A nanobody against the mRNA interferase RelE/StbE

The nanobody covered a patch of strands and loops on RelE/StbE, an RNA-cleaving toxin from Bacillota, where exposed hydrophobic side chains lay beside arginines and lysines. All structures and binding effects here were computed, and none were measured.

Target sequence: MKKTHKIIIEKKAAKFLASQPPEQQKRLARAISQLPEGNVIPLKGYKSLYRLRVGDYRIIFTIKENELLILVLSIGNRGDVYKKL

Starting nanobody: QVQLVESVGGLVQPGDSLRLSCAASGPSFSTYVMAWFRQVPGKEREFVSHILTDGDPDYADSVEGRFTISRDSAKRTVYLQMNTLAPEDTAAYYCAARRRSRYISTRPTAYKSWGQGTLVTVSS

The two are predicted to dock like this:
Amino acid sequence: MKKTHKIIIEKKAAKFLASQPPEQQKRLARAISQLPEGNVIPLKGYKSLYRLRVGDYRIIFTIKENELLILVLSIGNRGDVYKKL
Amino acid sequence: QVQLVESVGGLVQPGDSLRLSCAASGPSFSTYVMAWFRQVPGKEREFVSHILTDGDPDYADSVEGRFTISRDSAKRTVYLQMNTLAPEDTAAYYCAARRRSRYISTRPTAYKSWGQGTLVTVSS
């Protein structure tokens, strides 16, 4: 049986998403809606942080498995995505 | 399950390149996500790179731009090209395989098949 995570996008990540060109907004929204699927890697030094790659974008998220919850913490380009954690 | 055998590593100088290979035997190579991890004694295994079943790669930040992962389905082999090596890259390198998953499975515990490990030493 397939489990579905509730996905919440924090305010700063949502603001970044809304500032992107419309085509990139659609691309990012689709990729986020499919989490935790995608090209995902773990982040060194963090137990529950992951990075999703979407072209030149990076999306940092955490998973709270007890709550079936994914929280998107940051969206940005490569280095910039870490600045607002 | 798939059996994995890494190539021999080596001792190299800073700035050198080295290519590791990992030969897979057993069924269904094309269905596995292939990855490289590395480990320094006394530390946990660290994710280096993976390549998804469709060939889409990704890398830990510490190696992106210097390392390239690739796979060859005909030879059932995954490669790690390591360029611009630095002393910080000294470690035992492990090839690993896991199934595709609709759930997060990026940690070492998700990988059910592992190579024996091969030592790469970059002189300081």

Numbering ran sequentially along each chain, with no antibody scheme. Initially, the binder's CDR2 loop met target Asn39, Ile41, Arg51 and Arg53, while CDR3 reached a hydrophobic patch around target Val40 and Tyr50. Each round began from the working design, the best so far.

Where p.Leu52Phe/p.Tyr59Asn was made, in round one, predicted affinity fell sharply. In CDR2, Leu52 had rested against target Asn39, and the backbone of Tyr59 had hydrogen-bonded to target Arg51. The variant could not be placed reliably, so crowding by the larger phenylalanine was only a possibility.

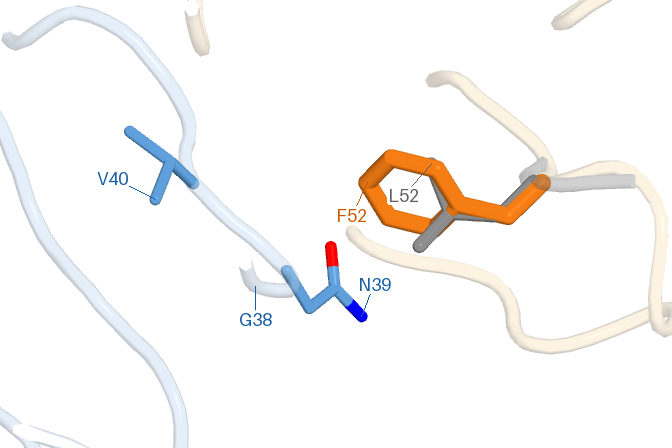
Binder p.Leu52Phe, overlaid on the earlier pose near target Gly38, Asn39 and Val40, with the old side chain gray, the new one orange and the target blue. The close-ups each come from a single predicted structure, whose polar contacts are dashed; some don't hold up in repeat predictions, and the text doesn't count them.

As for round two's p.Leu52Pro/p.Tyr59Phe/p.Arg107Lys, the binder was predicted to bind far worse, with no dependable pose. The same CDR2 positions changed, along with a CDR3 arginine that grazed target Tyr50. Proline restricts the backbone and may have distorted CDR2.

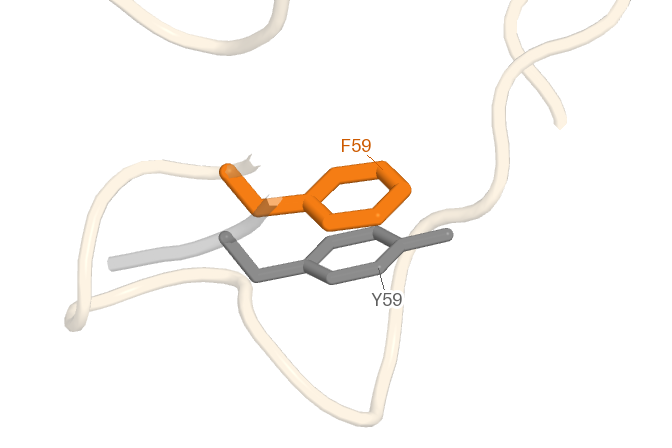
Binder p.Tyr59Phe, with no target residue near enough to draw.

Binding strength for round three's p.Ile104Phe/p.Pro108Glu variant was predicted to be higher, and it became the working design. In CDR3, Phe104 kept isoleucine's packing against target Pro36, Val40, Tyr50 and Ile63, though not Phe61. Position 108 made no lasting contact before or after. Binder Thr106 left target Pro42, while binder Arg107 settled against Pro42 and Tyr50 and hydrogen-bonded to the target's Leu49 backbone. Either change might have repositioned the loop.

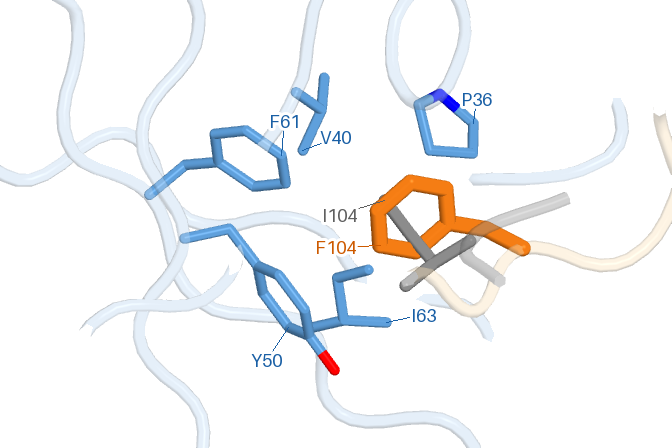
Binder p.Ile104Phe among target Pro36, Val40, Tyr50, Phe61 and Ile63.

With p.Arg107Ile/p.Thr109Ser/p.Tyr111Phe in round four, predicted affinity was roughly preserved, and the working design stayed. Arg107 had hydrogen-bonded to target Tyr50 and the backbone of Tyr46, Lys47 and Leu49. Isoleucine instead packed against target Val40, Ile41, Pro42 and Tyr50, perhaps an even trade. CDR3 positions 109 and 111 stayed clear of the target, and binder Glu64 lost a salt bridge to target Arg78.

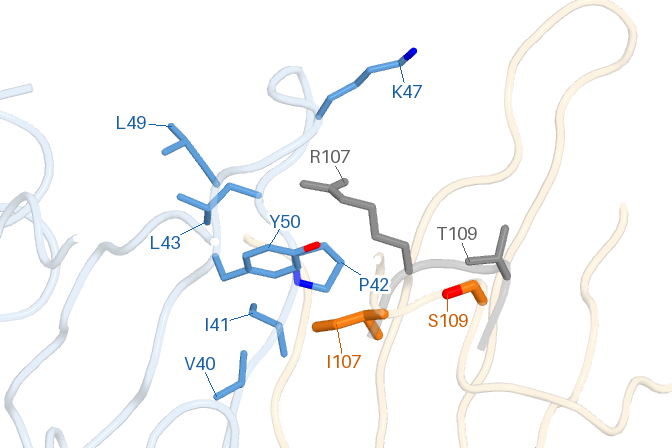
Binder p.Arg107Ile/p.Thr109Ser near target Val40, Ile41, Pro42 and Tyr50.

As for p.Asp56Asn/p.Asp58Leu/p.Ser101Thr, round five's binder ended up much weaker in the prediction, its placement uncertain. In CDR2, Asp56 had hydrogen-bonded to target Asn39, while Asp58 had lain against target Ile41 and Arg53 and formed a salt bridge with Arg51. Ser101 in CDR3 had no stable contact. Removing negative charge beside those arginines plausibly hurt.

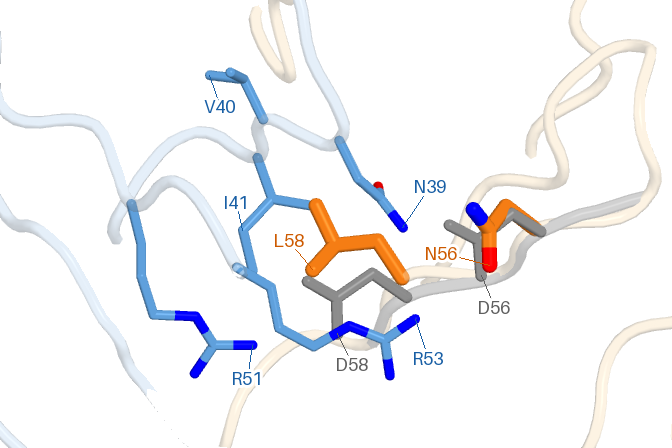
Binder p.Asp56Asn/p.Asp58Leu, overlaid on the earlier pose near target Asn39, Arg51 and Arg53.

Round six's p.Asp58Ile/p.Phe104Tyr variant had a computed binding strength far below the working design's. No trustworthy pose emerged. Isoleucine could not pair with target Arg51, and tyrosine added a hydroxyl to a ring that had occupied largely hydrophobic surroundings.

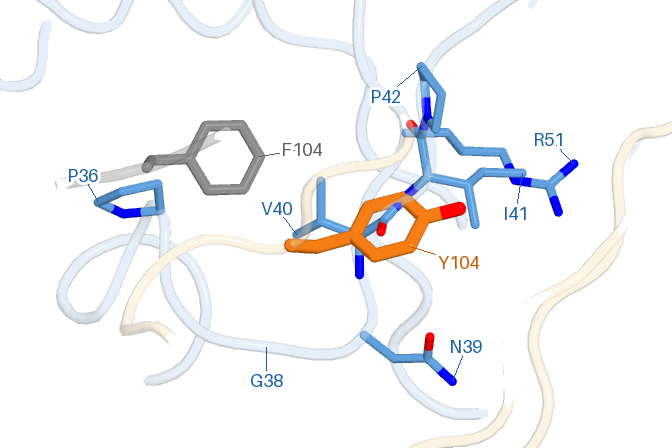
Binder p.Phe104Tyr, overlaid on the earlier pose near target Pro36, Val40 and Ile41.

Where round seven introduced p.Ser101Pro/p.Phe104Tyr, expected affinity dropped steeply, again without a credible pose. The aspartates were intact this time, which added suspicion to the hydroxyl, although proline could have bent CDR3 even from a position off the interface.

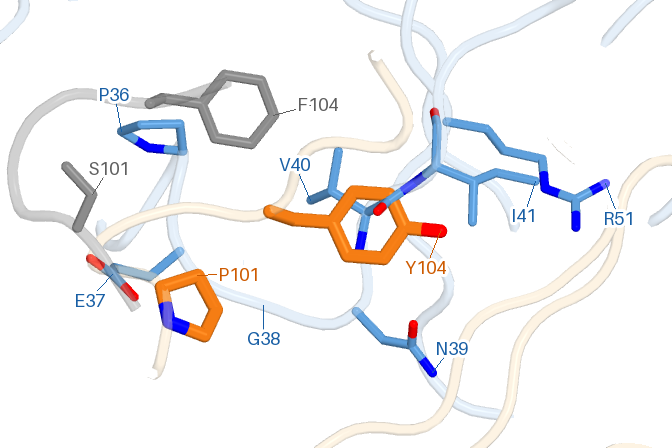
Binder p.Ser101Pro/p.Phe104Tyr, overlaid on the earlier pose near target Pro36, Glu37 and Val40.

As for p.Asp56Phe/p.Asp58Tyr/p.Phe104Gly in round eight, modelled binding was far worse and the pose unresolved. Bulky rings replaced the small acids facing target Asn39 and Arg51, while glycine left no side chain to cover target Pro36 and Val40. Either could have been costly.

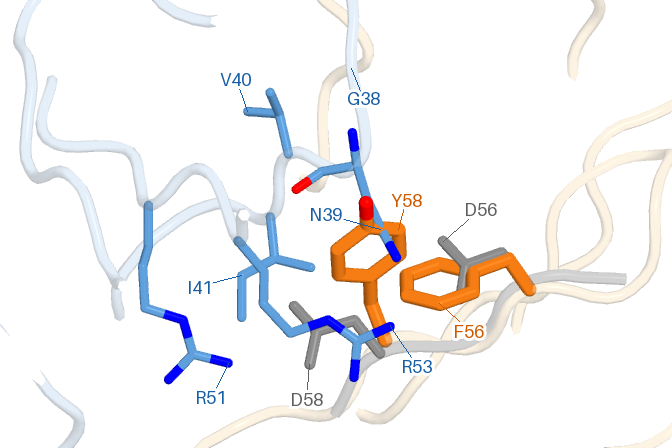
Binder p.Asp56Phe/p.Asp58Tyr, overlaid on the earlier pose near target Asn39, Arg51 and Arg53.

Predicted binding strength for round nine's p.Asp58Asn/p.Thr106Met/p.Arg107Thr variant was lower than for the working design. Asn58 gave up the salt bridge to target Arg51 but hydrogen-bonded to Asn39. In CDR3, Met106 kept threonine's contact with target Val40 and added Tyr50, whereas Thr107 retained none of arginine's contacts. The losses apparently outweighed the gains.

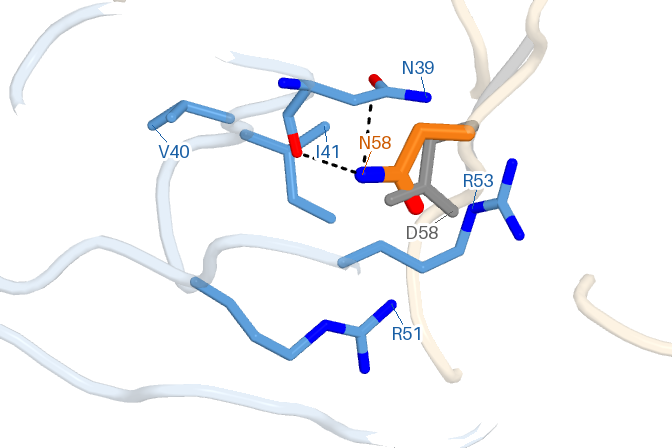
Binder p.Asp58Asn beside target Asn39, Ile41, Arg51 and Arg53.

When p.Asp58Lys/p.Tyr59Gln/p.Phe104Tyr was made in round ten, computed affinity plunged, and no convincing complex formed. Lysine brought positive charge to a position facing target Arg51, inviting repulsion. That effect could not be separated from the lost ring at 59 or the hydroxyl at 104.

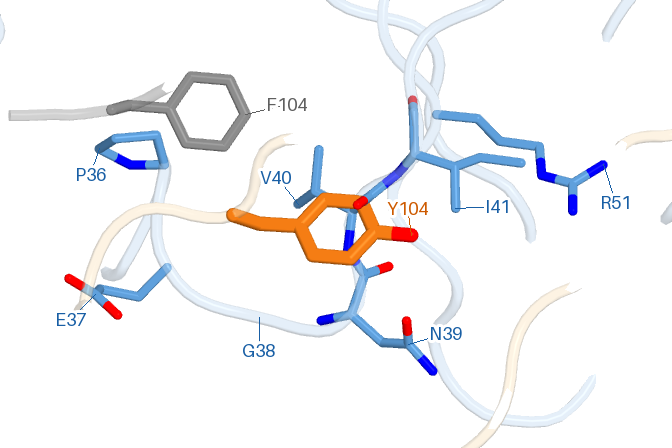
Binder p.Phe104Tyr, overlaid on the earlier pose near target Pro36, Asn39 and Val40.

As for round eleven's p.Leu52Asn/p.Phe104Ile/p.Arg107Gln, the binder was expected to bind much worse and lacked a reliable pose. Isoleucine at 104 had been tolerated at the start, so the likelier culprits were the loss of leucine's packing on target Asn39 and arginine's contacts around target Tyr50.

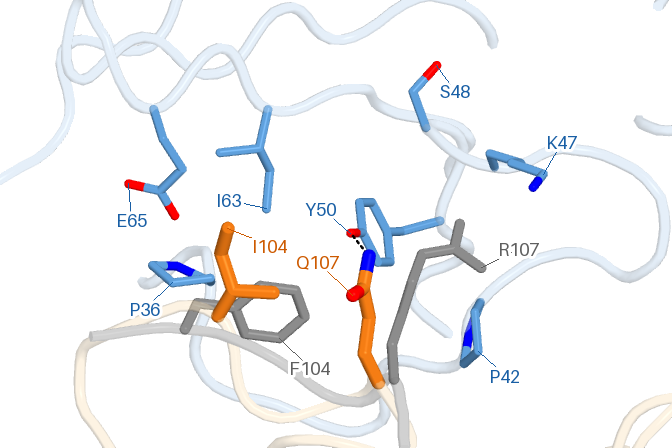
Binder p.Phe104Ile/p.Arg107Gln near target Pro36, Pro42, Tyr50 and Ile63.

Binding strength for p.Leu52Phe/p.Asp56Asn/p.Phe104Tyr, in round twelve, was modelled as far lower, with the placement again doubtful. The first two changes altered residues touching target Asn39, and the third made the ring beside target Pro36 more polar. Each had appeared in an earlier losing combination, but never alone.

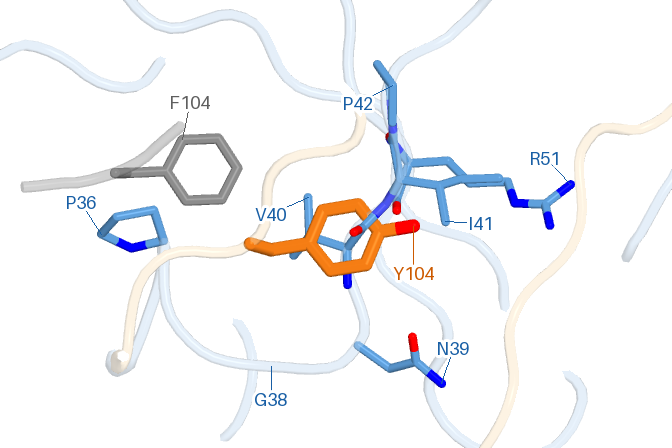
Binder p.Phe104Tyr, overlaid on the earlier pose near target Pro36, Val40 and Pro42.

Where round thirteen made p.Val33Ile/p.Arg107Ile/p.Thr109Ser, predicted affinity climbed, giving a new working design. Ile107 exchanged arginine's hydrogen bonds for hydrophobic packing on target Val40, Ile41 and Tyr50, while binder Phe104 withdrew from Val40 and Tyr50. Position 33 in CDR1 and position 109 had no persistent contacts. Compared with round four, this variant gained Ile33 and kept Tyr111. Either might have supported the loops, but the contacts did not explain the difference.

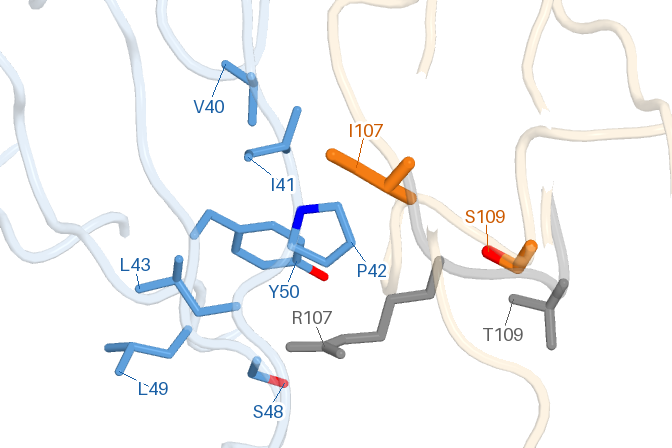
Binder p.Arg107Ile/p.Thr109Ser near target Val40, Ile41, Leu49 and Tyr50.

As for p.Asp58Asn/p.Arg102Gly/p.Tyr103Gly in round fourteen, predicted binding ended up far worse, without a settled pose. The changes removed the charges behind Asp58's salt bridge to target Arg51 and Arg102's to target Glu37. Tyr103 had only brushed target Lys3 and His5, but adjacent glycines may also have loosened CDR3.

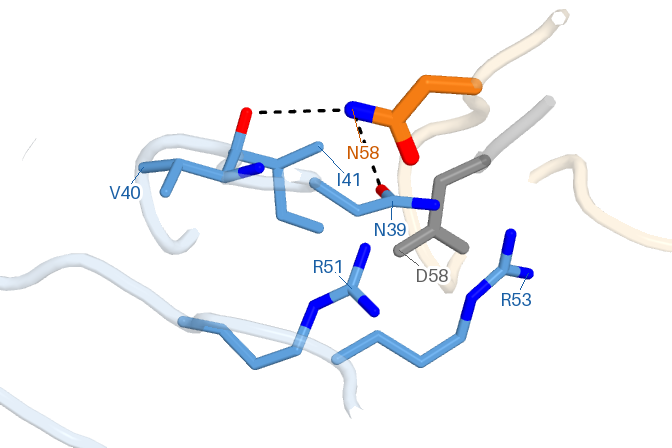
Binder p.Asp58Asn beside target Asn39, Arg51 and Arg53.

Round fifteen's p.Asp56Gly/p.Asp58Ser variant was predicted to bind far more weakly than the working design, and could not be positioned with confidence. Asp56 had by now paired with target Arg53 as well as Asn39, and Asp58 still paired with Arg51. With nothing else changed, this was the clearest evidence for the acidic pair, though not for either member separately.

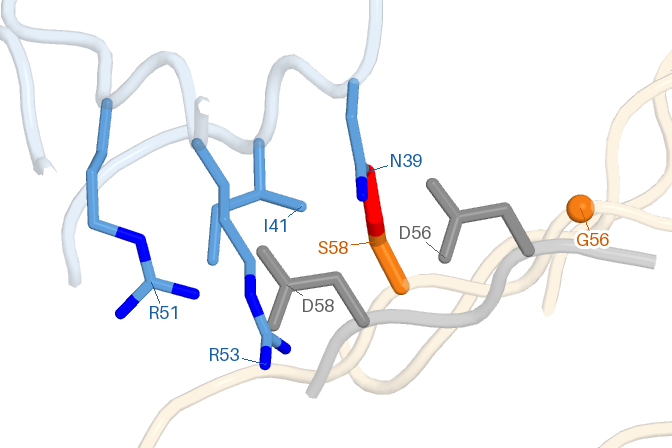
Binder p.Asp56Gly/p.Asp58Ser near target Asn39, Ile41, Arg51 and Arg53.

With p.Ser101Asp/p.Tyr103His/p.Ser105Arg in round sixteen, expected affinity held about level, and the working design was kept. In CDR3, His103 turned tyrosine's glancing contact into packing on target Lys3 and His5, with hydrogen bonds to Glu65 and the Lys3 backbone. Positions 101 and 105 still only skimmed the target. Target Arg53 switched from binder Asp56 and Pro57 to binder Glu64, so gains and losses may have cancelled.

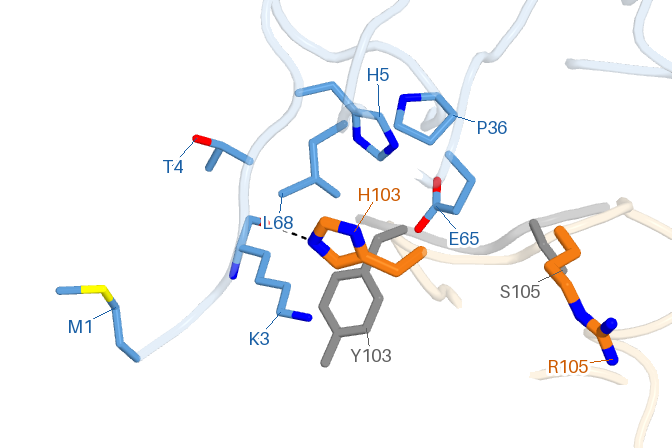
Binder p.Tyr103His/p.Ser105Arg near target Lys3, His5 and Glu65.

The best design overall came from round thirteen and carried p.Val33Ile/p.Ile104Phe/p.Arg107Ile/p.Pro108Glu/p.Thr109Ser. It was predicted to bind far better than the start, with moderate confidence in its interface.

Final nanobody: QVQLVESVGGLVQPGDSLRLSCAASGPSFSTYIMAWFRQVPGKEREFVSHILTDGDPDYADSVEGRFTISRDSAKRTVYLQMNTLAPEDTAAYYCAARRRSRYFSTIESAYKSWGQGTLVTVSS

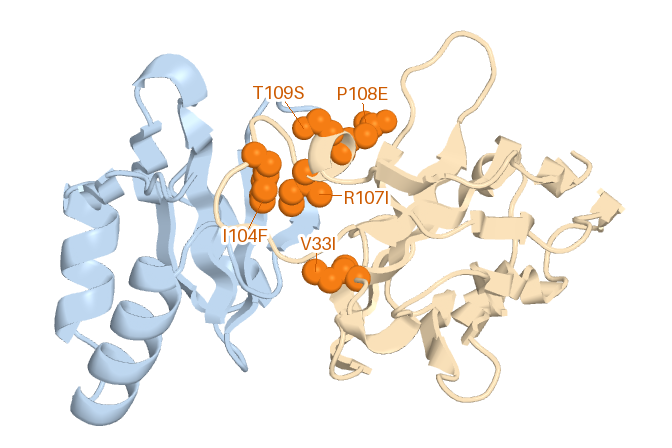
The final complex, with the target pale blue, the binder pale orange and side chains that differ from the start as orange spheres.

The predictions favored a binder that met this target's charges and covered its hydrophobic patch. That meant aspartates at binder positions 56 and 58, facing target Arg53 and Arg51, and leucine at 52 against target Asn39. In CDR3, it meant phenylalanine at 104 against target Pro36, and a side chain at 107 that reached target Tyr50, as isoleucine and arginine did. Binder Arg100 and Arg102 paired with target Glu37. The untested framework contributed Phe47 against target Ile41 and Pro42, and the acids Glu46, Asp61 and Glu64 opposite target Lys44, Arg51 and Arg78.

The predictions argued against removing the CDR2 acids, replacing Leu52 or Tyr59, placing tyrosine at 104, or putting proline or glycine into these loops at the positions tried. Because changes always came in groups, each warning remained an inference.